# Tuning a nanobody against a death-on-curing toxin

The target is a bacterial death-on-curing family toxin from a type II toxin-antitoxin system.

Target sequence: MTAPIWVTEKLVLMVHDMLLAEHGGLTGIRDQGLLQPALAKPQQLYRYKPETSFYELATAYSFGLAKNHPFIDGNKRIAFTVTAVFLQLNGKVLNAPEAEVVVFYEGLAGGQVSEEALAKWLEDNC

Starting nanobody, numbered sequentially: EVQLVESGGGLVQPGGSLRLSCAASGFTFSDFLMAWFRQAPGKEREFVAESTPDGITNYGASVVGRFTMSRDDSKNTVYLQMNSLRAEDTAVYYCAAFDEREGYPPLSYWGQGTLVTVSS

Co-folded model of the target and the binder:
């Protein structure tokens, strides 16, 4: 596997602003100390185990942003969008019905969706 | 107050057809993502169909080609036409509306559901 192309903080903040402009919600970062670790986690996983799949790396973005709640609003939507962008940068095109994404990421944030289940769902929709 | 009321469920034979309706009130219908989900006993809720505000429809793999979702903005109603019904389509069918403009998580509204039973 070639080295992954990572999502940067600048890209995440730009995507977050775009999503709020489109969908509404309060702007801003709730906790900067949660955003950086969420973005670093996929790179740490890859460094520790280079055979980690793109879907497992993408899952790390989703969990970090959806569960850690670094923004005031839009954490679940940014989690999905950043995940889709990461996969696309690395040659995968994620297509899933919008309502299914919303319900799935609600379950992720509420603790009903495991990391394994999310990685499988991502693979099934690429 | 947002309300979603499903109707049209019932008992139907395999291979039959049924049309579900979901009447919505309390919001600007054309701005919302509308969807149908279903839940069979002992199973997780399953995506069935969606209709975006932009007029795009998408279907779950298990129902594509058999089910058709439509919306009538003048009546604030969505429909699910279910054809070629199978026993595995037996479930409680839920209408859902998603207001993604209120930040994330989107405000989601759900009906109480309507039971569809496909049996001989």
């Amino acid at each position: 596997m070639t080295a992954p192309i990572w999502v940067t903080e600048k890209l995440v903040l730009m995507v977050h602003d775009m999503l709020l402009a489109e969908h509404g919600g309060l702007t801003g970062i709730r906790d900067q100390g949660l955003l950086q670790p969420a973005l670093a986690k996929p790179q740490q996983l890859y460094r520790y185990k280079p055979e980690t799949s793109f879907y497992e790396l993408a899952t790390a973005y989703s969990f970090g942003l959806a569960k850690n709640h670094p923004f005031i609003d839009g954490n679940k939507r940014i989690a999905f969008t950043v995940t889709a962008v990461f996969l696309q940068l690395n040659g995968k095109v994620l297509n899933a019905p919008e309502a299914e994404v919303v319900v799935f990421y609600e379950g992720l944030a509420g603790g009903q969706v495991s990391e394994e289940a999310l990685a499988k769902w991502l693979e099934d929709n690429c | 107050e947002v309300q979603l009321v499903e109707s049209g469920g019932g008992l139907v034979q395999p291979g039959g057809s049924l049309r579900l309706s979901c009447a919505a009130s309390g919001f600007t219908f054309s701005d919302f993502l509308m969807a149908w989900f279903r839940q069979a006993p002992g199973k997780e809720r399953e995506f069935v169909a969606e209709s975006t505000p932009d007029g795009i429809t998408n279907y779950g793999a298990s129902v594509v080609g058999r089910f058709t979702m439509s919306r009538d903005d003048s009546k604030n109603t969505v429909y699910l036409q279910m054809n070629s019904l199978r026993a595995e389509d037996t479930a409680v069918y839920y209408c859902a509306a998603f207001d993604e403009r209120e930040g994330y998580p989107p405000l989601s509204y759900w009906g109480q559901g309507t039971l569809v039973t496909v049996s001989s």

All structures and binding outcomes here are computational predictions, and none has been measured.

## 1. F98H/R101Y/Y104F

After F98H/R101Y/Y104F, does the binder bind more or less avidly? Far less, by prediction. In the binder's CDR3 loop, F98 rests on target A99, V102 and V103, R101 grazes target H23, and Y104 lies against target G74 and R77. The mutant has no reliable pose, but polar histidine may suit the alanine-valine patch poorly.

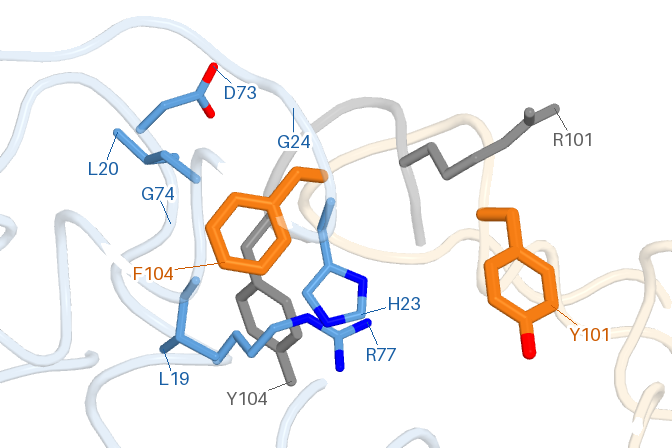
R101Y and Y104F near target H23, G74 and R77, with old side chains gray, new ones orange and target residues blue. Only one of the repeated predictions is pictured each time, with dashes for its possible hydrogen bonds; the text goes by what most predictions agree on, which may be fewer bonds.

## 2. L33V/P106S

If we make L33V/P106S, do we lose affinity? Yes, predicted affinity falls. L33 in CDR1 contacts target E98 and A99, while P106 in CDR3 brushes target R77, V102 and E106. Valine may be too short, though the mutant's placement is uncertain.

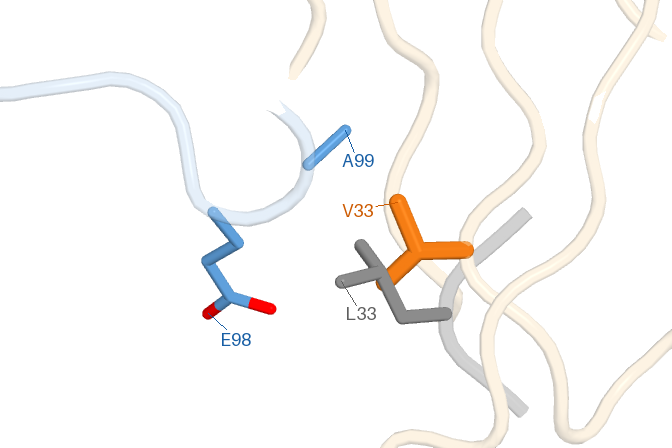
L33V beside target E98 and A99.

## 3. L33K/S108G

Does L33K/S108G weaken or strengthen binding? It greatly weakens predicted binding. Lysine might seem a partner for target E98, but it replaces a nonpolar contact with target A99. Binder S108, in CDR3, only skims target E106. Without a dependable pose, the cause stays open.

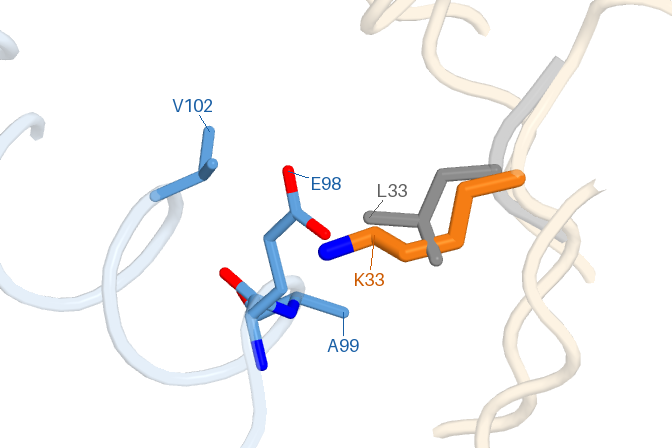
L33K overlaid on the earlier pose, near target E98 and A99.

## 4. E50K/F98V/Y104D

Does E50K/F98V/Y104D bind better or worse than the running best? Much worse, in the model. E50 in CDR2 hydrogen-bonds to the backbone of target E98 and A99, and lysine cannot accept such bonds. Two aromatic contact residues also go, so any of the three mutations could explain why no convincing complex emerges.

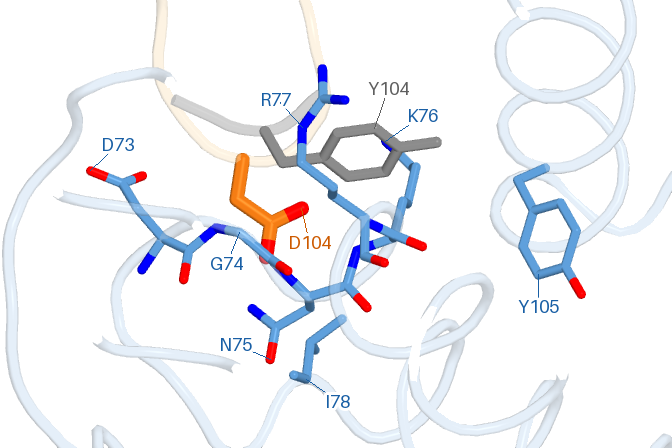
Y104D overlaid on the earlier pose, near target G74 and R77.

## 5. F98Y/G103S

Does F98Y/G103S weaken binding? Yes, predicted binding drops sharply, leaving no trustworthy pose. Tyrosine may push a hydroxyl against nonpolar target A99, V102 and V103. Binder G103 hardly reaches target H23 and G25, but serine could restrict how CDR3 bends.

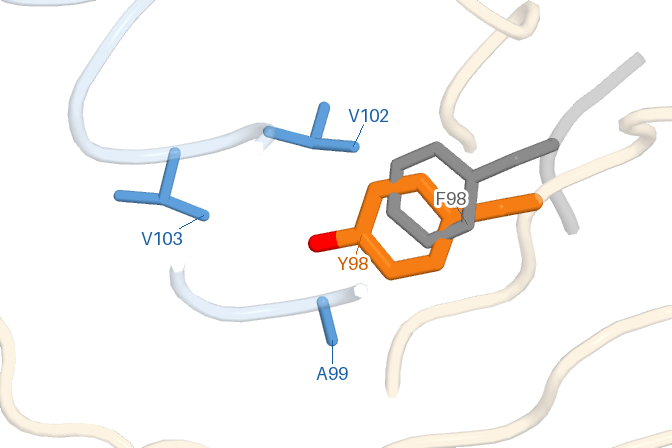
F98Y beside target A99, V102 and V103.

## 6. F98M/R101I/Y104N

After F98M/R101I/Y104N, is binding more or less avid? More avid, by prediction, and this mutant becomes the running best.

The pose shifts. Binder M98 keeps target A99 and V102 but releases V103. Where arginine only grazed target H23, I101 meets target K76, R77, V101 and Y105, and its backbone hydrogen-bonds to R77. Binder N104 trades contact with target G74 and R77 for hydrogen bonds to H69 and K76. Elsewhere, binder S108 gains a hydrogen bond to target E106, and binder E100 moves away from the like charge of target E98. The gain may come from this whole rearrangement.

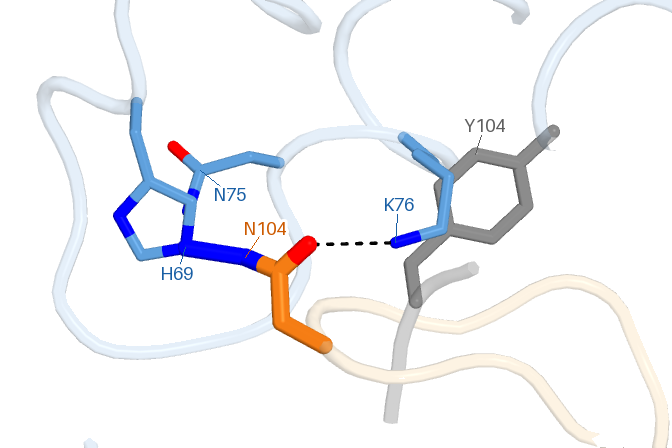
Y104N near target H69 and K76, with the old binder overlaid on the new pose.

## 7. E50I/D99Y/L107Y

If we make E50I/D99Y/L107Y, do we lose affinity? Yes, computed affinity falls steeply, and the pose is unresolved. Isoleucine cannot reproduce binder E50's hydrogen bonds to the target backbone. In CDR3, D99 and L107 lightly touch target V102 and E106 respectively, and tyrosines might crowd the loop.

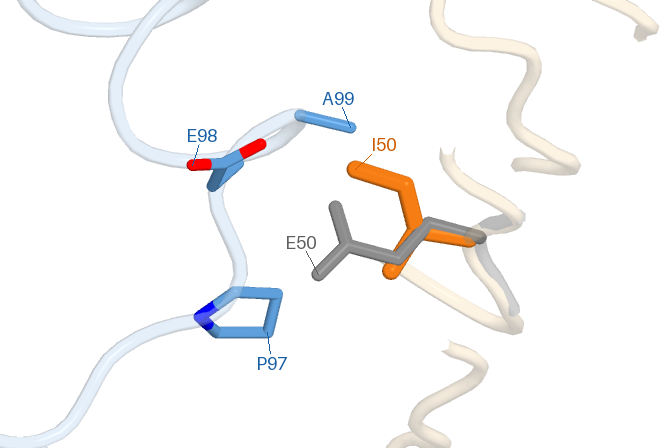
E50I overlaid on the earlier pose, near target P97, E98 and A99.

## 8. E102L/N104E/P106R

Does E102L/N104E/P106R weaken or strengthen binding? It strengthens predicted binding, and all three CDR3 mutations carry forward.

Binder E102 contacts only target R77, whereas L102 nestles among target K76, R77, F80 and V102. Leucine plausibly suits this site because lysine and arginine have long hydrocarbon stems. That may outweigh the losses: binder E104 and R106 make only faint contact, position 104's hydrogen bonds vanish, and binder E100 loses its salt bridge to target R77. Binder I101 exchanges target K76 and Y105 for H23.

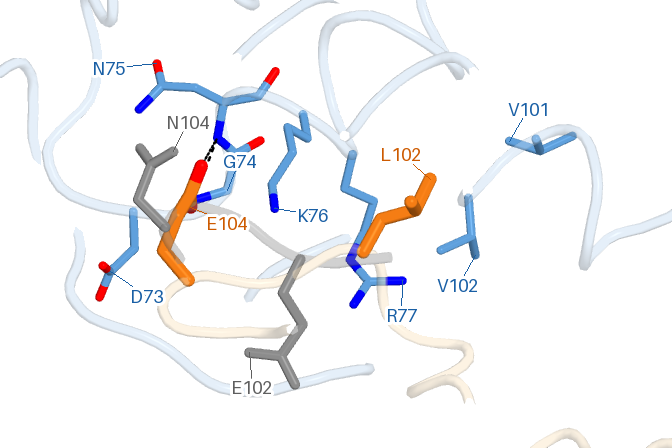
E102L and N104E near target K76, R77 and V102.

## 9. E50D/L102V/S108N

Does E50D/L102V/S108N bind better or worse than the running best? Far worse, as modelled. Binder D50 keeps its hydrogen bonds to the target backbone but leaves target P97. Binder V102 gives up leucine's packing and makes just a backbone hydrogen bond to target R77, while N108 loses serine's bonds to target E106. Even conservative mutations can together strip away considerable contact.

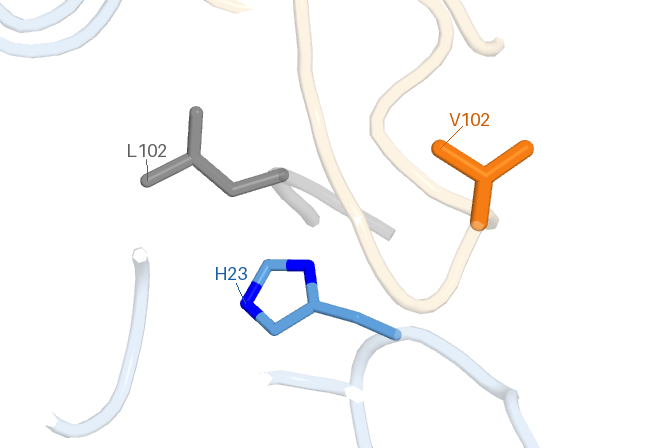
L102V with target H23, the old binder overlaid on the new pose.

## 10. M98F/L102Y

Does M98F/L102Y weaken binding? Yes, it is predicted to. Binder F98 regains target V103, but Y102 keeps only target R77 of leucine's partners. Tyrosine may be too bulky for the space leucine fills.

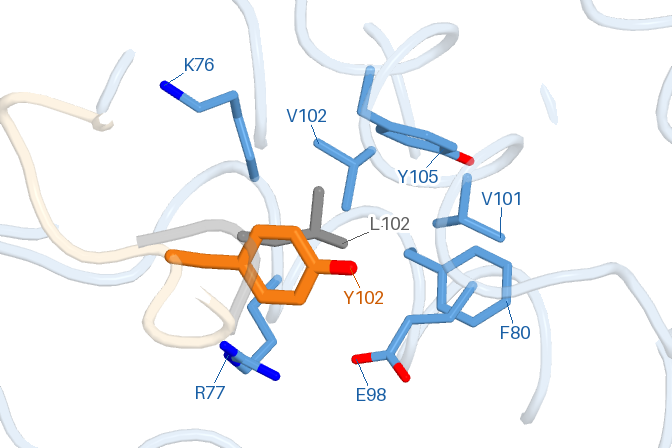
L102Y near target K76, R77, F80 and V102.

## 11. M98F/I101E/E104G

After M98F/I101E/E104G, does the binder hold on more or less avidly? Less, the model suggests. Binder F98 again reaches target V103, while E101 keeps target H23 but loses its packing and backbone bond with R77. Binder position 104 still just grazes target K76. Losing target R77 is a plausible cause, though not an isolated one.

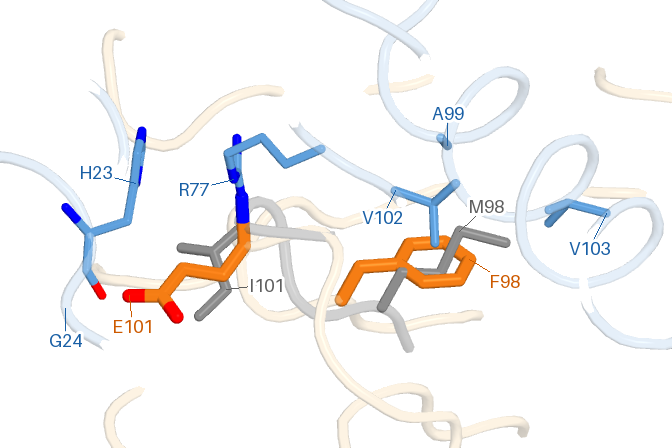
M98F and I101E near target H23, R77 and V103.

## 12. L102M/G103E/S108D

If we make L102M/G103E/S108D, do we lose affinity? Yes, expected affinity falls. The pose shifts, and binder M102 leaves leucine's site for target G24, with a backbone bond to R77. Binder E103 approaches target D73, and D108 loses the bonds to target E106. Both new acids may be repelled by these acidic neighbors.

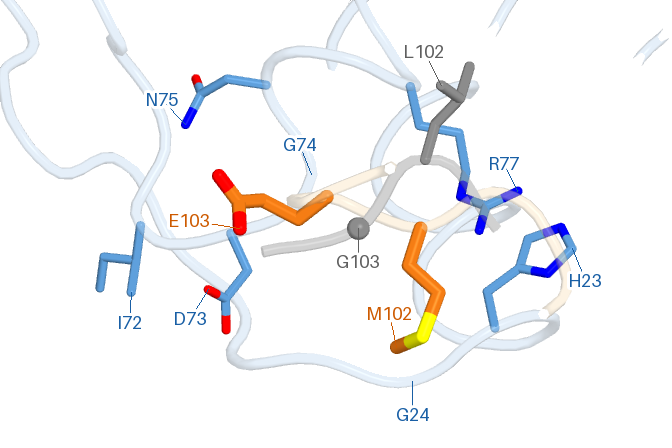
L102M and G103E near target G24, D73 and R77.

## 13. D99T/I101M/E104I

Does D99T/I101M/E104I weaken or strengthen binding? It weakens predicted binding severely, with no credible pose. Methionine may disturb binder I101's fit against target H23 and R77. Binder D99 and E104 scarcely touch the target, so contacts do not readily explain so large a drop.

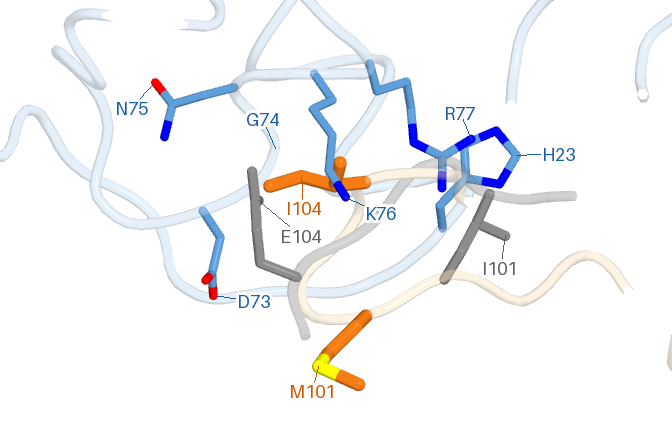
I101M and E104I overlaid on the earlier pose, near target H23, K76 and R77.

## 14. M98N/L107H

Does M98N/L107H bind better or worse than the running best? Much worse, by computation. Binder L107 only brushes target E106, whereas M98 covers target A99 and V102. A short polar amide probably suits that patch poorly, though the mutant cannot be placed reliably.

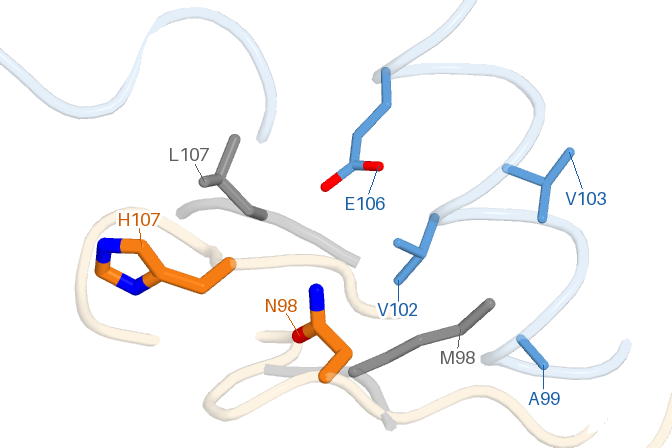
M98N and L107H overlaid on the earlier pose, near target A99, V102 and E106.

## 15. E50Q/L102F/L107I

Does E50Q/L102F/L107I weaken binding? Yes, the predicted loss is large, and the pose is uncertain. Glutamine removes the charge facing the backbone of target E98 and A99, and phenylalanine may overfill leucine's site by target F80. Isoleucine alters only a marginal contact with target E106.

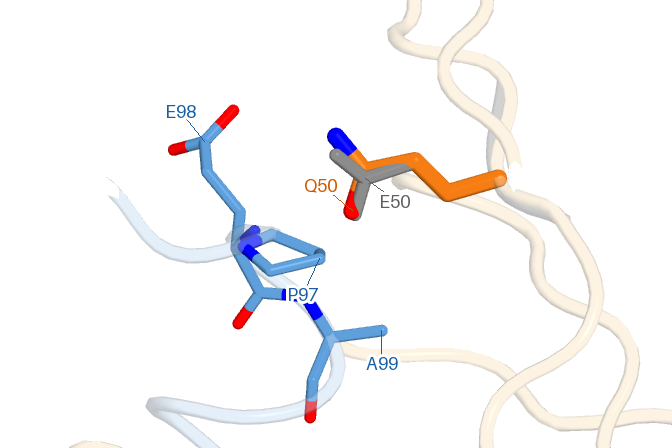
E50Q overlaid on the earlier pose, near target P97, E98 and A99.

## 16. I101E/L102E/L107V

After I101E/L102E/L107V, is binding more or less avid? Apparently neither: predicted binding is about equal, and the running best stays.

Both new glutamates lose their predecessors' packing, and binder E102 sits near acidic target D73. However, binder V107 gains packing and a backbone bond with target E106, while binder E100 bonds to target H23 and recovers its salt bridge to R77. These gains may offset the losses.

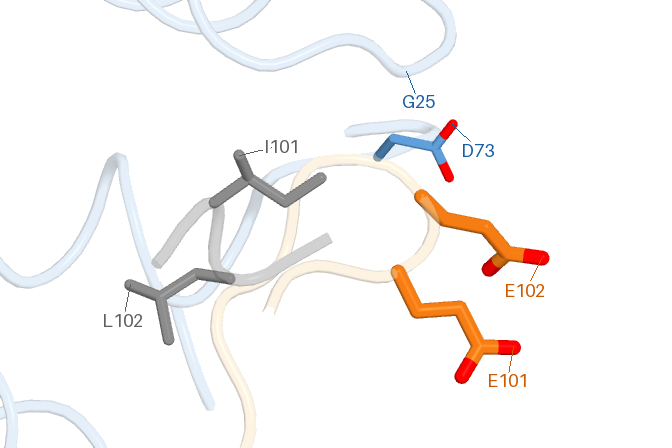
I101E and L102E near target G25 and D73, with the old binder overlaid on the new pose.

## 17. I101W/R106K

If we make I101W/R106K, do we lose affinity? No, we gain predicted affinity, and both mutations are kept. Binder W101 stays against target H23 but leaves R77, whose hydrogen bond passes to the backbone of binder E100. Binder K106 merely skims target E106. Tryptophan's broad ring may suit histidine, although its effect cannot be separated from lysine's.

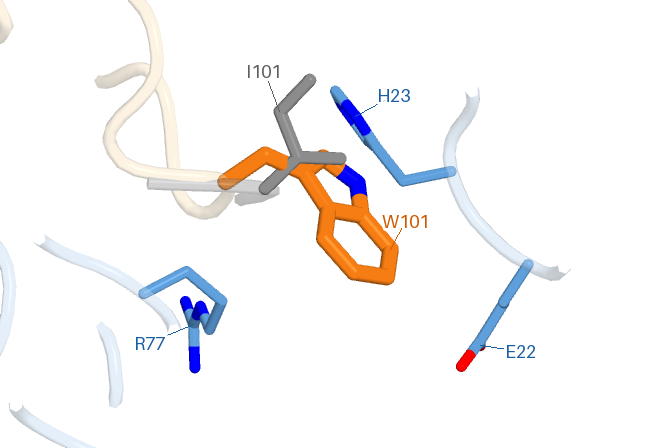
I101W near target E22, H23 and R77.

## The resulting design

The overall best carries F98M/R101W/E102L/Y104E/P106K: EVQLVESGGGLVQPGGSLRLSCAASGFTFSDFLMAWFRQAPGKEREFVAESTPDGITNYGASVVGRFTMSRDDSKNTVYLQMNSLRAEDTAVYYCAAMDEWLGEPKLSYWGQGTLVTVSS

It is predicted to bind far better than the start, with moderate confidence in the modelled interface.

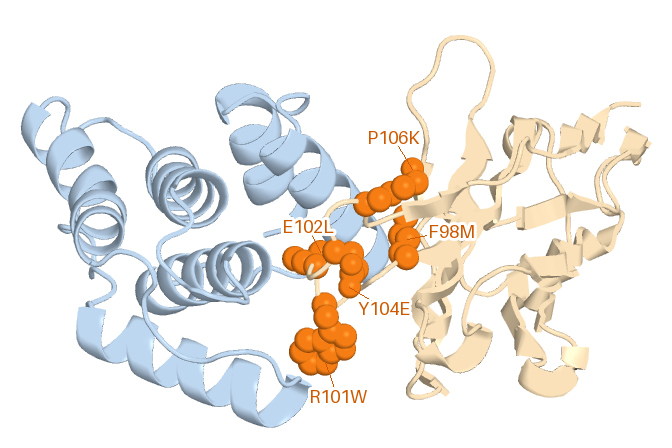
The final complex, with the target pale blue, the binder pale orange and mutated side chains as orange spheres.

## What this target wants

The predictions favor nonpolar cover around target P97, A99, V102 and V103, supplied by binder L33, M98 and framework F37, F47 and W110. They also favor glutamate at binder 50, bonding to the backbone of target E98 and A99, and serine at binder 108, bonding to target E106 alongside binder L107.

In CDR3, the favored combination puts tryptophan at 101 against target H23 and leucine at 102 among target K76, R77, V102 and Y105. Glutamates there appear tolerable when other contacts compensate.

The predictions discourage polar residues at binder 98, replacing binder L33, E50 or S108, and swapping binder L102 for valine, methionine or an aromatic residue. Every mutant combines several mutations, so each single-position preference remains an inference.